A lone cysteine, set in a helix among charged and hydrophobic side chains, marked the binding site on the target, a nucleoside deaminase from Streptomyces cinereoruber.

Target sequence: MDPMDKHQARSWLATALEEARAGLREGGIPIGAALYGADGTLLGRGHNRRVQDGDPSAHAETSAFRDAGRQRSYRGTTMVTTLSPCWYCSGLVRQFGISRVVVGEAGTFHGGHDWLAEHGVEVVVLDDPECAALMREFVRENPDVVCHENVSRPAT

Starting minibinder: GLAQQMREVMRLMAENEHDTVKYQELMNRLSKLMEAYYKSRKENPDAKDKLTDADETQMVKIMIDELS

A model of the two together, with the target as the first chain:
């Protein structure tokens, strides 16, 4: 599989950004994702649903993965996400053999994409300013949700 | 102002990230300041004591670290 250039990656980010914006309109955390087949076909899309569904495991990547439905193989597929994937979504990428991850931004959260790169997953980090700006807009519009979640969380 | 107090609280949170009790106390204080700040911004949008994009990015980082 040839390395993806950043212009192509930004083109594919557009669908993940649309999902992030939809999440924000619903009052949720604006993190979006999309799964593309090896031929560039959009297989699935989704956004974080932690707030909407009351489910902290409902991440953008898992939503897009579920939306894609059962695939014969995930080899050659690309997961595009607006935010660096967390540890368990990085595990999903490895477990199912997804070949590439496009990361919209990693400035607000640096998850597992270095670990993915170390284990043969192609990683493209775009540092897209709109991805980061949507996260700031969420904090401005939802200070109560953010603060209550953080205040009630026990220390790890 | 409120923005200035929020910046100070976030600075103290960074300095005390390994002190669970102090960190939660600061989080509670940040929570109250955030609610007051954004209410004040709605009522007086021309006020000059406001958060920068960098300040808001720091708040997002705090949220994500606690949620991830």
């Amino acid at each position: 599989m040839d390395p993806m250039d950043k212009h192509q990656a930004r083109s594919w980010l557009a669908t993940a950004l649309e999902e992030a914006r939809a999440g924000l309109r619903e009052g949720g955390i604006p993190i979006g994702a999309a799964l593309y087949g090896a031929d560039g076909t959009l297989l699935g899309r989704g956004h974080n649903r932690r707030v909407q569904d009351g489910d902290p495991s409902a991440h953008a990547e898992t939503s897009a993965f579920r939306d894609a439905g059962r695939q014969r193989s995930y080899r050659g597929t690309t997961m595009v996400t607006t935010l660096s994937p967390c540890w368990y979504c990085s595990g999903l990428v490895r477990q199912f053999g997804i070949s590439r991850v496009v990361v919209g931004e990693a400035g607000t959260f640096h998850g597992g994409h270095d670990w993915l790169a170390e284990h043969g997953v192609e990683v493209v980090v775009l540092d897209d300013p709109e991805c980061a700006a949507l996260m700031r807009e969420f904090v401005r519009e939802n200070p109560d949700v953010v603060c209550h979640e953080n205040v009630s969380r026990p220390a790890t | 102002g409120l923005a200035q107090q929020m910046r100070e609280v976030m600075r103290l949170m960074a300095e005390n990230e390994h002190d669970t009790v102090k960190y939660q106390e600061l989080m509670n204080r940040l929570s109250k300041l955030m609610e007051a700040y954004y209410k004040s911004r709605k009522e007086n949008p021309d006020a000059k004591d406001k958060l920068t994009d960098a300040d808001e990015t720091q708040m997002v980082k705090i949220m994500i670290d606690e949620l991830s």

The 68-residue binder met the target through its second and third helices. All structures and binding changes were predicted computationally, and none was measured. Each candidate was made from, and compared with, the best design so far, called the reference.

## Candidate 1: I62S

Binder Ile62, in helix 3, had no consistent target contact. Replacing it with serine was predicted to impair binding, and no reliable pose emerged. The isoleucine may have supported the binder's own fold.

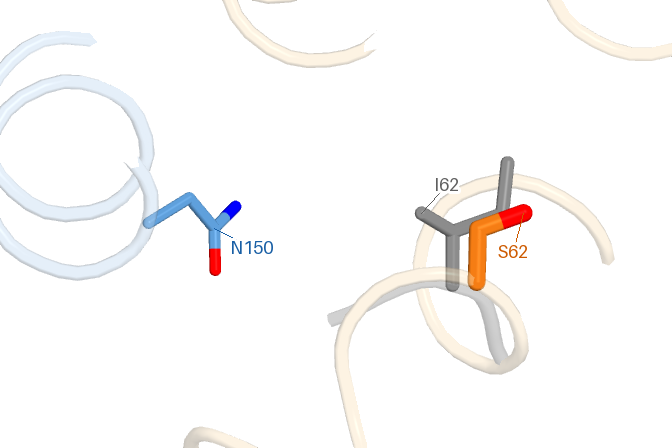
I62S near target Asn150, with the old side chain in gray, the new one in orange and the target in blue. These views use one predicted model apiece and draw its polar contacts as dashes; the text follows the consensus of the predictions, so the two can differ.

## Candidate 2: K61Y

Tyrosine replaced Lys61, which lay against target Thr108. The candidate ranked worse and could not be placed with confidence. A rigid ring perhaps fitted this target loop less easily than flexible lysine.

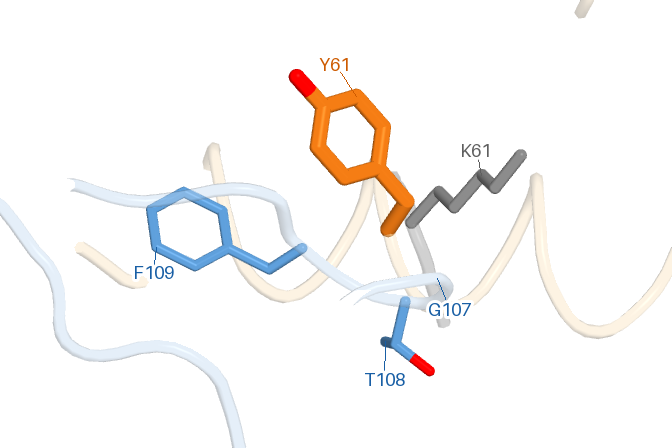
K61Y beside target Gly107, Thr108 and Phe109.

## Candidate 3: N28R/Y38W

In helix 2, Asn28 had no regular partner, while Tyr38 rested on target Arg140 and Pro143. The double substitution was predicted to bind worse, with an uncertain pose. Either tryptophan's bulk or arginine's charge could have been responsible.

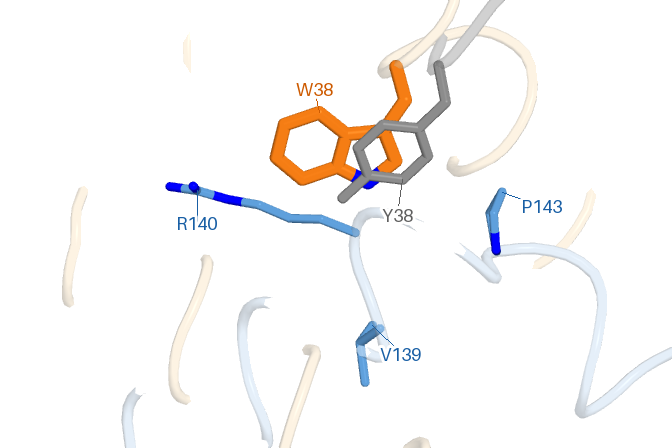
Y38W with target Val139, Arg140 and Pro143.

## Candidate 4: M27H/V60N

Met27 in helix 2 made no lasting contact, whereas Val60 in helix 3 sat among target Thr108, Met135, Arg136 and Val139. Predicted binding was essentially unchanged, and the reference stayed. In a shifted pose, Asn60 retained only target Val139, and His27 grazed target Asn150. New contacts, including a salt bridge from binder Asp53 to target Arg140, may have offset the lost hydrophobic packing.

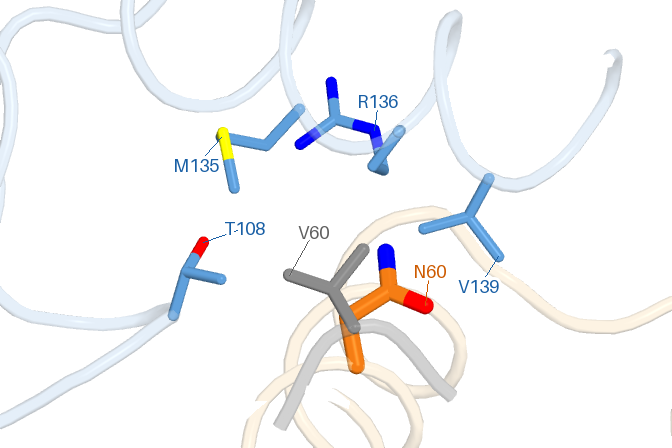
V60N among target Thr108, Met135, Arg136 and Val139.

## Candidate 5: K61Q/I62N

Amide side chains replaced Lys61, which touched target Thr108, and its noncontacting neighbor Ile62. The pair ranked worse and gave no dependable pose. This fitted a structural role for Ile62, although K61Q could also have contributed.

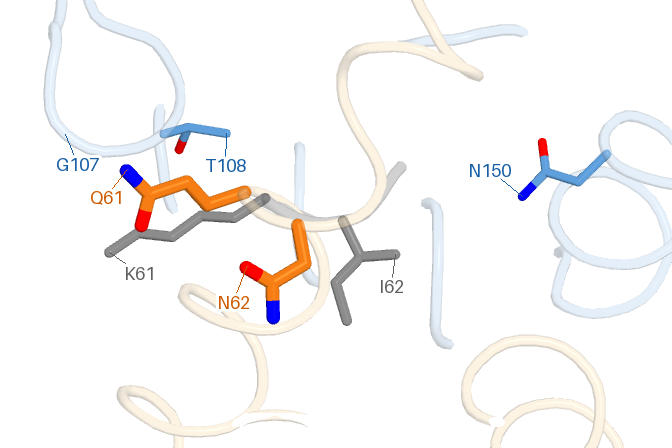
K61Q/I62N with target Gly107, Thr108 and Asn150.

## Candidate 6: E56Q/L67Y

In helix 3, Glu56 lay against target Arg136 and formed a salt bridge with target Arg140, while Leu67 nestled against target Ile29, Arg50 and Glu149. Changing both was predicted to impair binding severely, and the pose was unresolved. Loss of the negative charge and crowding by tyrosine were both plausible causes.

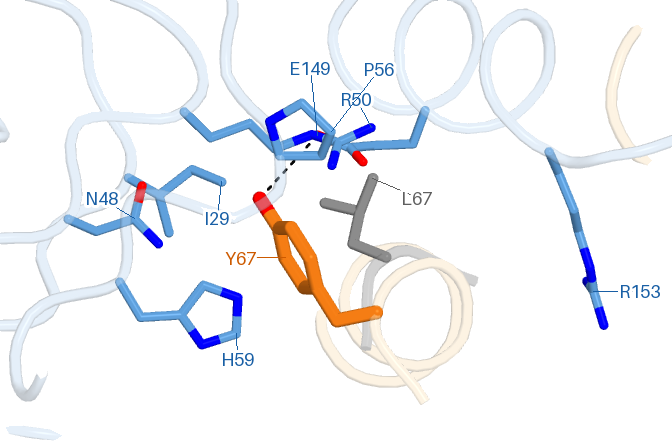
L67Y amid target residues including Ile29, Arg50, His59 and Glu149.

## Candidate 7: T20W/L67K

Thr20 in helix 2, which brushed target Ala155, became tryptophan, and lysine replaced Leu67 beside target Ile29, Arg50 and Glu149. The candidate ranked about level and was not kept. Lys67 held no steady contact, but Trp20 met target Arg153 and binder Glu66 paired with target Arg50, possibly in compensation.

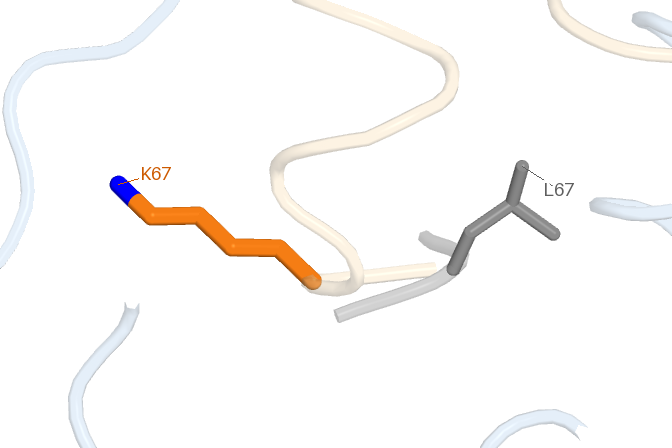
L67K, with the old binder superimposed on the new pose.

## Candidate 8: E35I/D53E

Glu35 in helix 2 placed its negative charge near that of target Asp144, and Asp53 in helix 3 formed a salt bridge with target Arg136. Together the substitutions were predicted to improve binding, and this candidate replaced the starting design as the reference.

Ile35 packed against target Pro143 and Cys147, while Glu53 preserved the bridge. The pose shifted: binder Tyr38 reached target Val139 and binder Thr57 hydrogen-bonded to target Arg136, although some packing on target Phe109, Phe138 and Arg140 was lost. Exchanging repulsion for hydrophobic contact was a likely benefit, but neither substitution was tested alone.

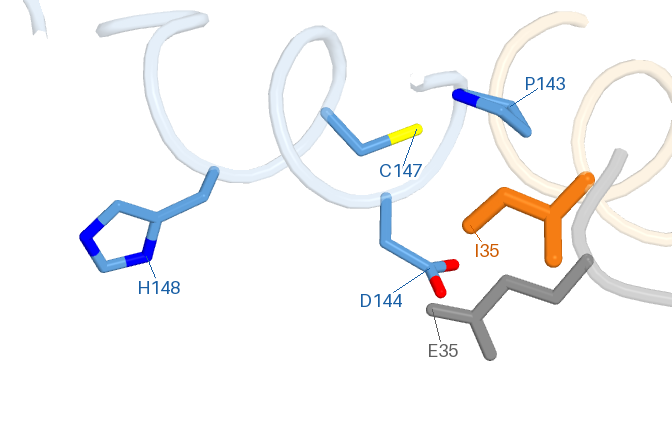
E35I with target Pro143, Asp144, Cys147 and His148.

## Candidate 9: V60L

Leucine added one carbon at Val60, which contacted target Thr108, Met135, Arg136 and Val139. The result ranked far worse. Leu60 kept the same partners, but binder Thr57 lost its hydrogen bond to target Arg136. The longer side chain may have disturbed a close fit, though the contacts hardly explained so large an effect.

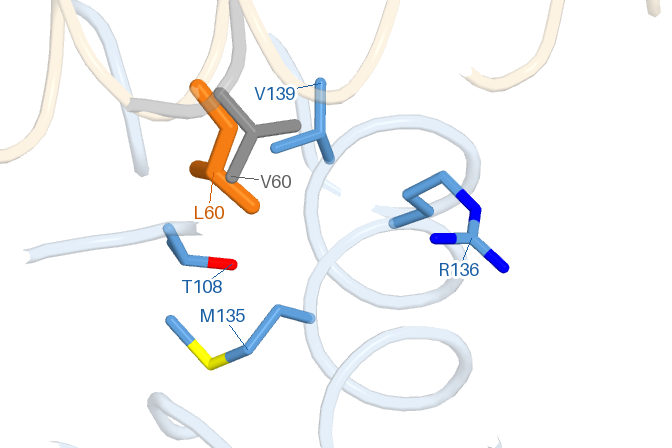
V60L among target Thr108, Met135, Arg136 and Val139.

## Candidate 10: Y38R/K61Q

Tyr38 covered target Val139, Arg140 and Pro143, and Lys61 touched target Thr108. With both replaced, the design was predicted to bind far worse and had no trustworthy pose. Arginine removed an aromatic surface and may have repelled target Arg140, but the share due to K61Q remained unknown.

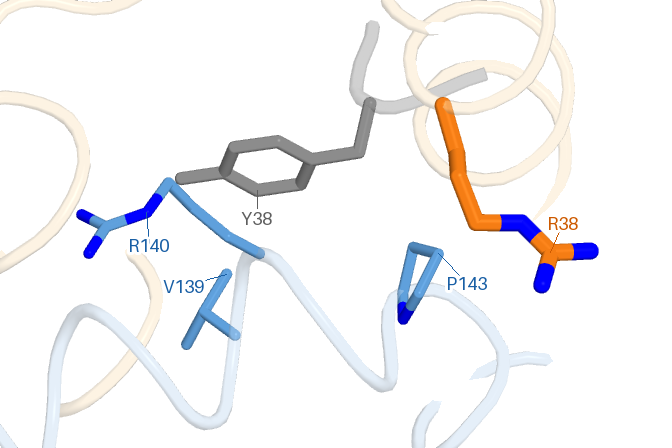
Y38R facing target Val139, Arg140 and Pro143.

## Candidate 11: E53Y

Tyrosine replaced Glu53, the salt-bridge partner of target Arg136. This single substitution ranked better and was carried forward. Tyr53 both hydrogen-bonded to the arginine and packed against it, while binder Glu56 took over the salt bridge. The ring probably offered the arginine a broad surface without depriving it of a countercharge.

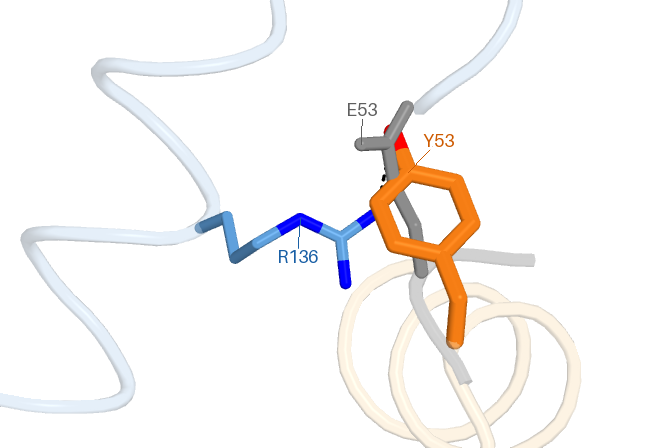
E53Y beside target Arg136.

## Candidate 12: M63Y/S68Q

Met63 in helix 3 touched target Val146 and made a backbone hydrogen bond with target Asn150, while terminal Ser68 lay on target Phe109. The substitutions were predicted to impair binding and were dropped. Gln68 kept its partner, and Tyr63 spread across target Val139, Pro143, Val145 and Val146, hydrogen-bonding to the proline's backbone. However, the pose shifted, and binder Met34, Ile35 and Tyr38 all lost some packing. The ring may have gained its contacts at the expense of helix 2.

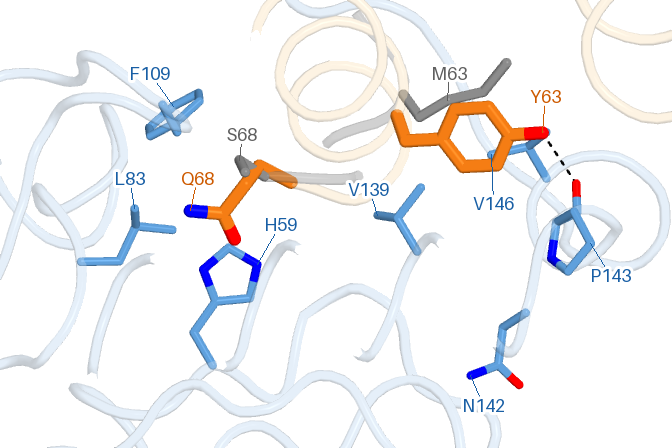
M63Y/S68Q with target residues including Phe109, Val139, Pro143 and Val146.

## Candidate 13: K22I/Y53E

Lys22 in helix 2, without a stable target partner, became isoleucine, and Tyr53, on target Arg136, returned to glutamate. This candidate ranked worse than the reference. Ile22 found no partner either, and Glu53 took the salt bridge back from binder Glu56. The reversal mirrored candidate 11, pointing to loss of the tyrosine as the likely cause.

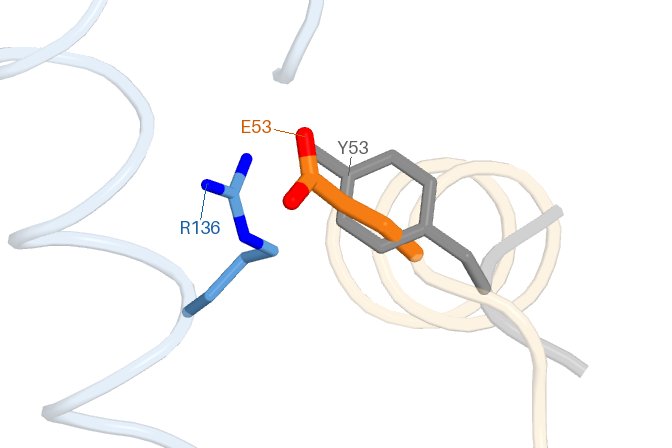
Y53E beside target Arg136.

## Candidate 14: Y53D/M59V

Shorter side chains replaced Tyr53, on target Arg136, and Met59, on target Val139. Predicted binding was far worse. Asp53 and Val59 scarcely reached those partners, and binder Glu56 lost its bridge to target Arg136. Reduced reach probably mattered, and valine's low helix propensity may also have weakened helix 3.

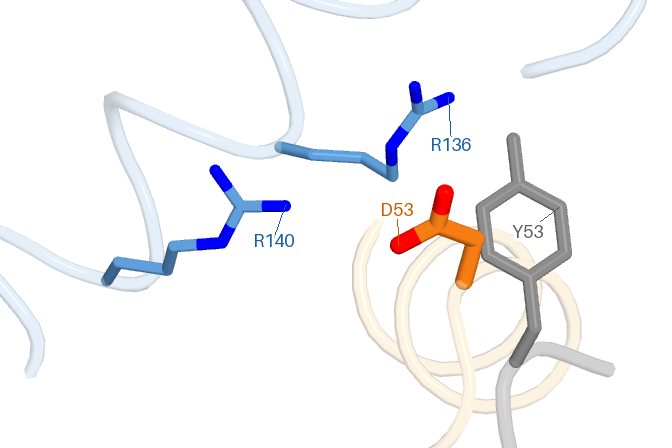
Y53D with target Arg136 and Arg140.

## Candidate 15: M27K/M59L

Met27 lacked a persistent contact, and Met59 touched target Val139. Replacing both methionines was predicted to improve binding, giving a new reference. Lys27 lay along target Asn150 and hydrogen-bonded to it. Leu59 had no steady contact, but binder Val60 regained target Thr108 and Met135. A long hydrogen-bond donor plausibly suited the asparagine, although the two substitutions were not separated.

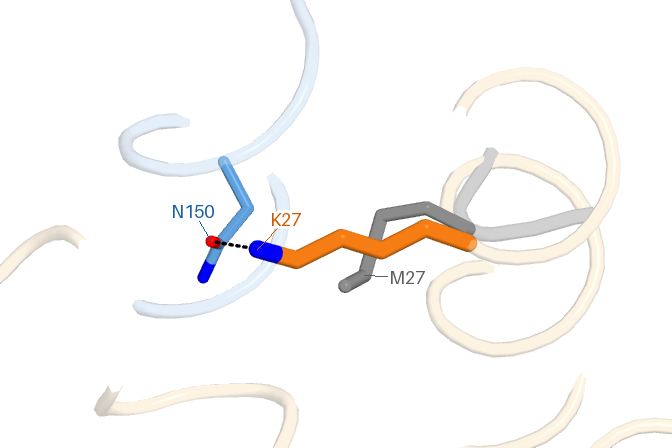
M27K beside target Asn150.

## Candidate 16: Q24F/S31H

In helix 2, Gln24 skimmed target Asn150 and Ser152, and Ser31 sat against target Cys147. The aromatic replacements ranked far worse and were discarded. Phe24 made no regular contact, while His31 still touched the cysteine. These small contact changes left the outcome unexplained, though histidine may have been too bulky.

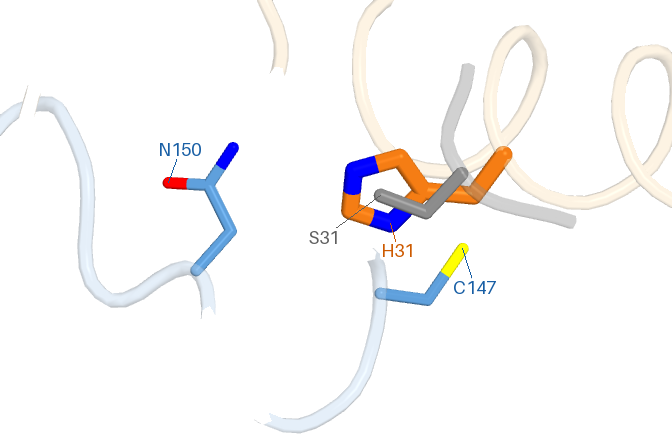
S31H with target Cys147 and Asn150.

## Candidate 17: V21F/D65E

Val21 in helix 2 had no consistent contact, and Asp65 in helix 3 only grazed target Phe109. The candidate was predicted to bind better and became the reference. Neither new side chain gained a partner, so any effect was probably indirect. Elsewhere, binder Thr57 recovered its hydrogen bond to target Arg136, and binder Ile64 replaced Val60 against target Thr108. Glutamate's higher helix propensity may have helped.

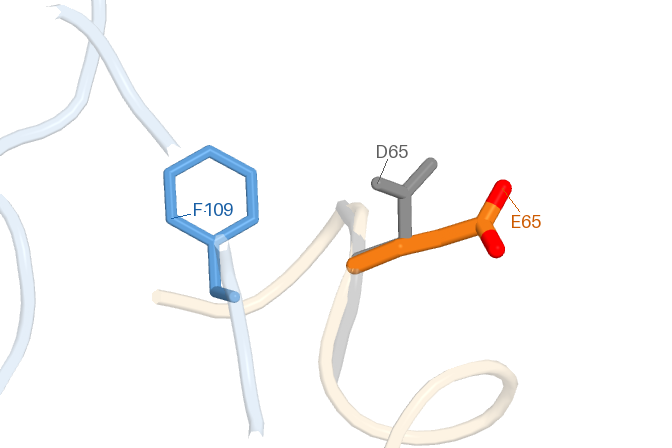
D65E near target Phe109.

## The overall best design

Candidate 17 ranked far better than the start and had a confidently predicted interface. It carried V21F/M27K/E35I/D53Y/M59L/D65E.

Final sequence: GLAQQMREVMRLMAENEHDTFKYQELKNRLSKLMIAYYKSRKENPDAKDKLTYADETQLVKIMIEELS

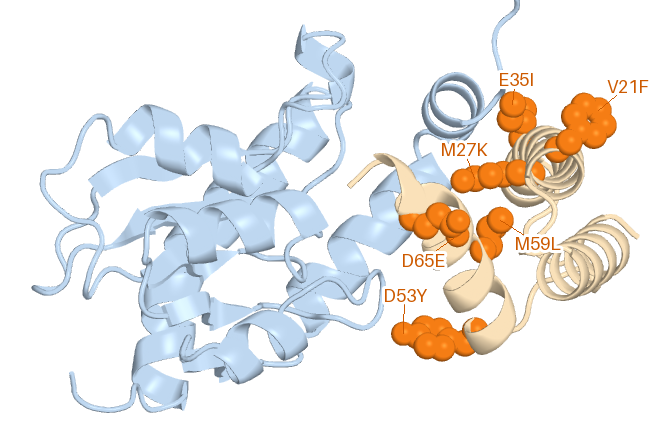
The final complex, with the target in pale blue, the binder in pale orange and side chains that differ from the start as orange spheres.

The predictions favored a hydrophobic center bordered by polar contacts. Binder Met34, Ile35, Tyr38, Val60, Met63 and Ile64 covered the target surface from Met135 to Cys147, and binder Leu67 extended the packing to target Ile29 and Arg50. The clearest preferences were valine over leucine at binder position 60 and tyrosine over glutamate at 53, where acidic Glu56 and polar Thr57 helped surround target Arg136. Paired substitutions suggested, less firmly, a hydrogen-bond donor at 27, a small residue at 31, a nonpolar one at 35 and tyrosine at 38.

The predictions disfavored serine at binder position 62 and tyrosine at 61. More tentatively, they argued against a bulky ring at 63 and against placing like charges beside target Asp144 or Arg140.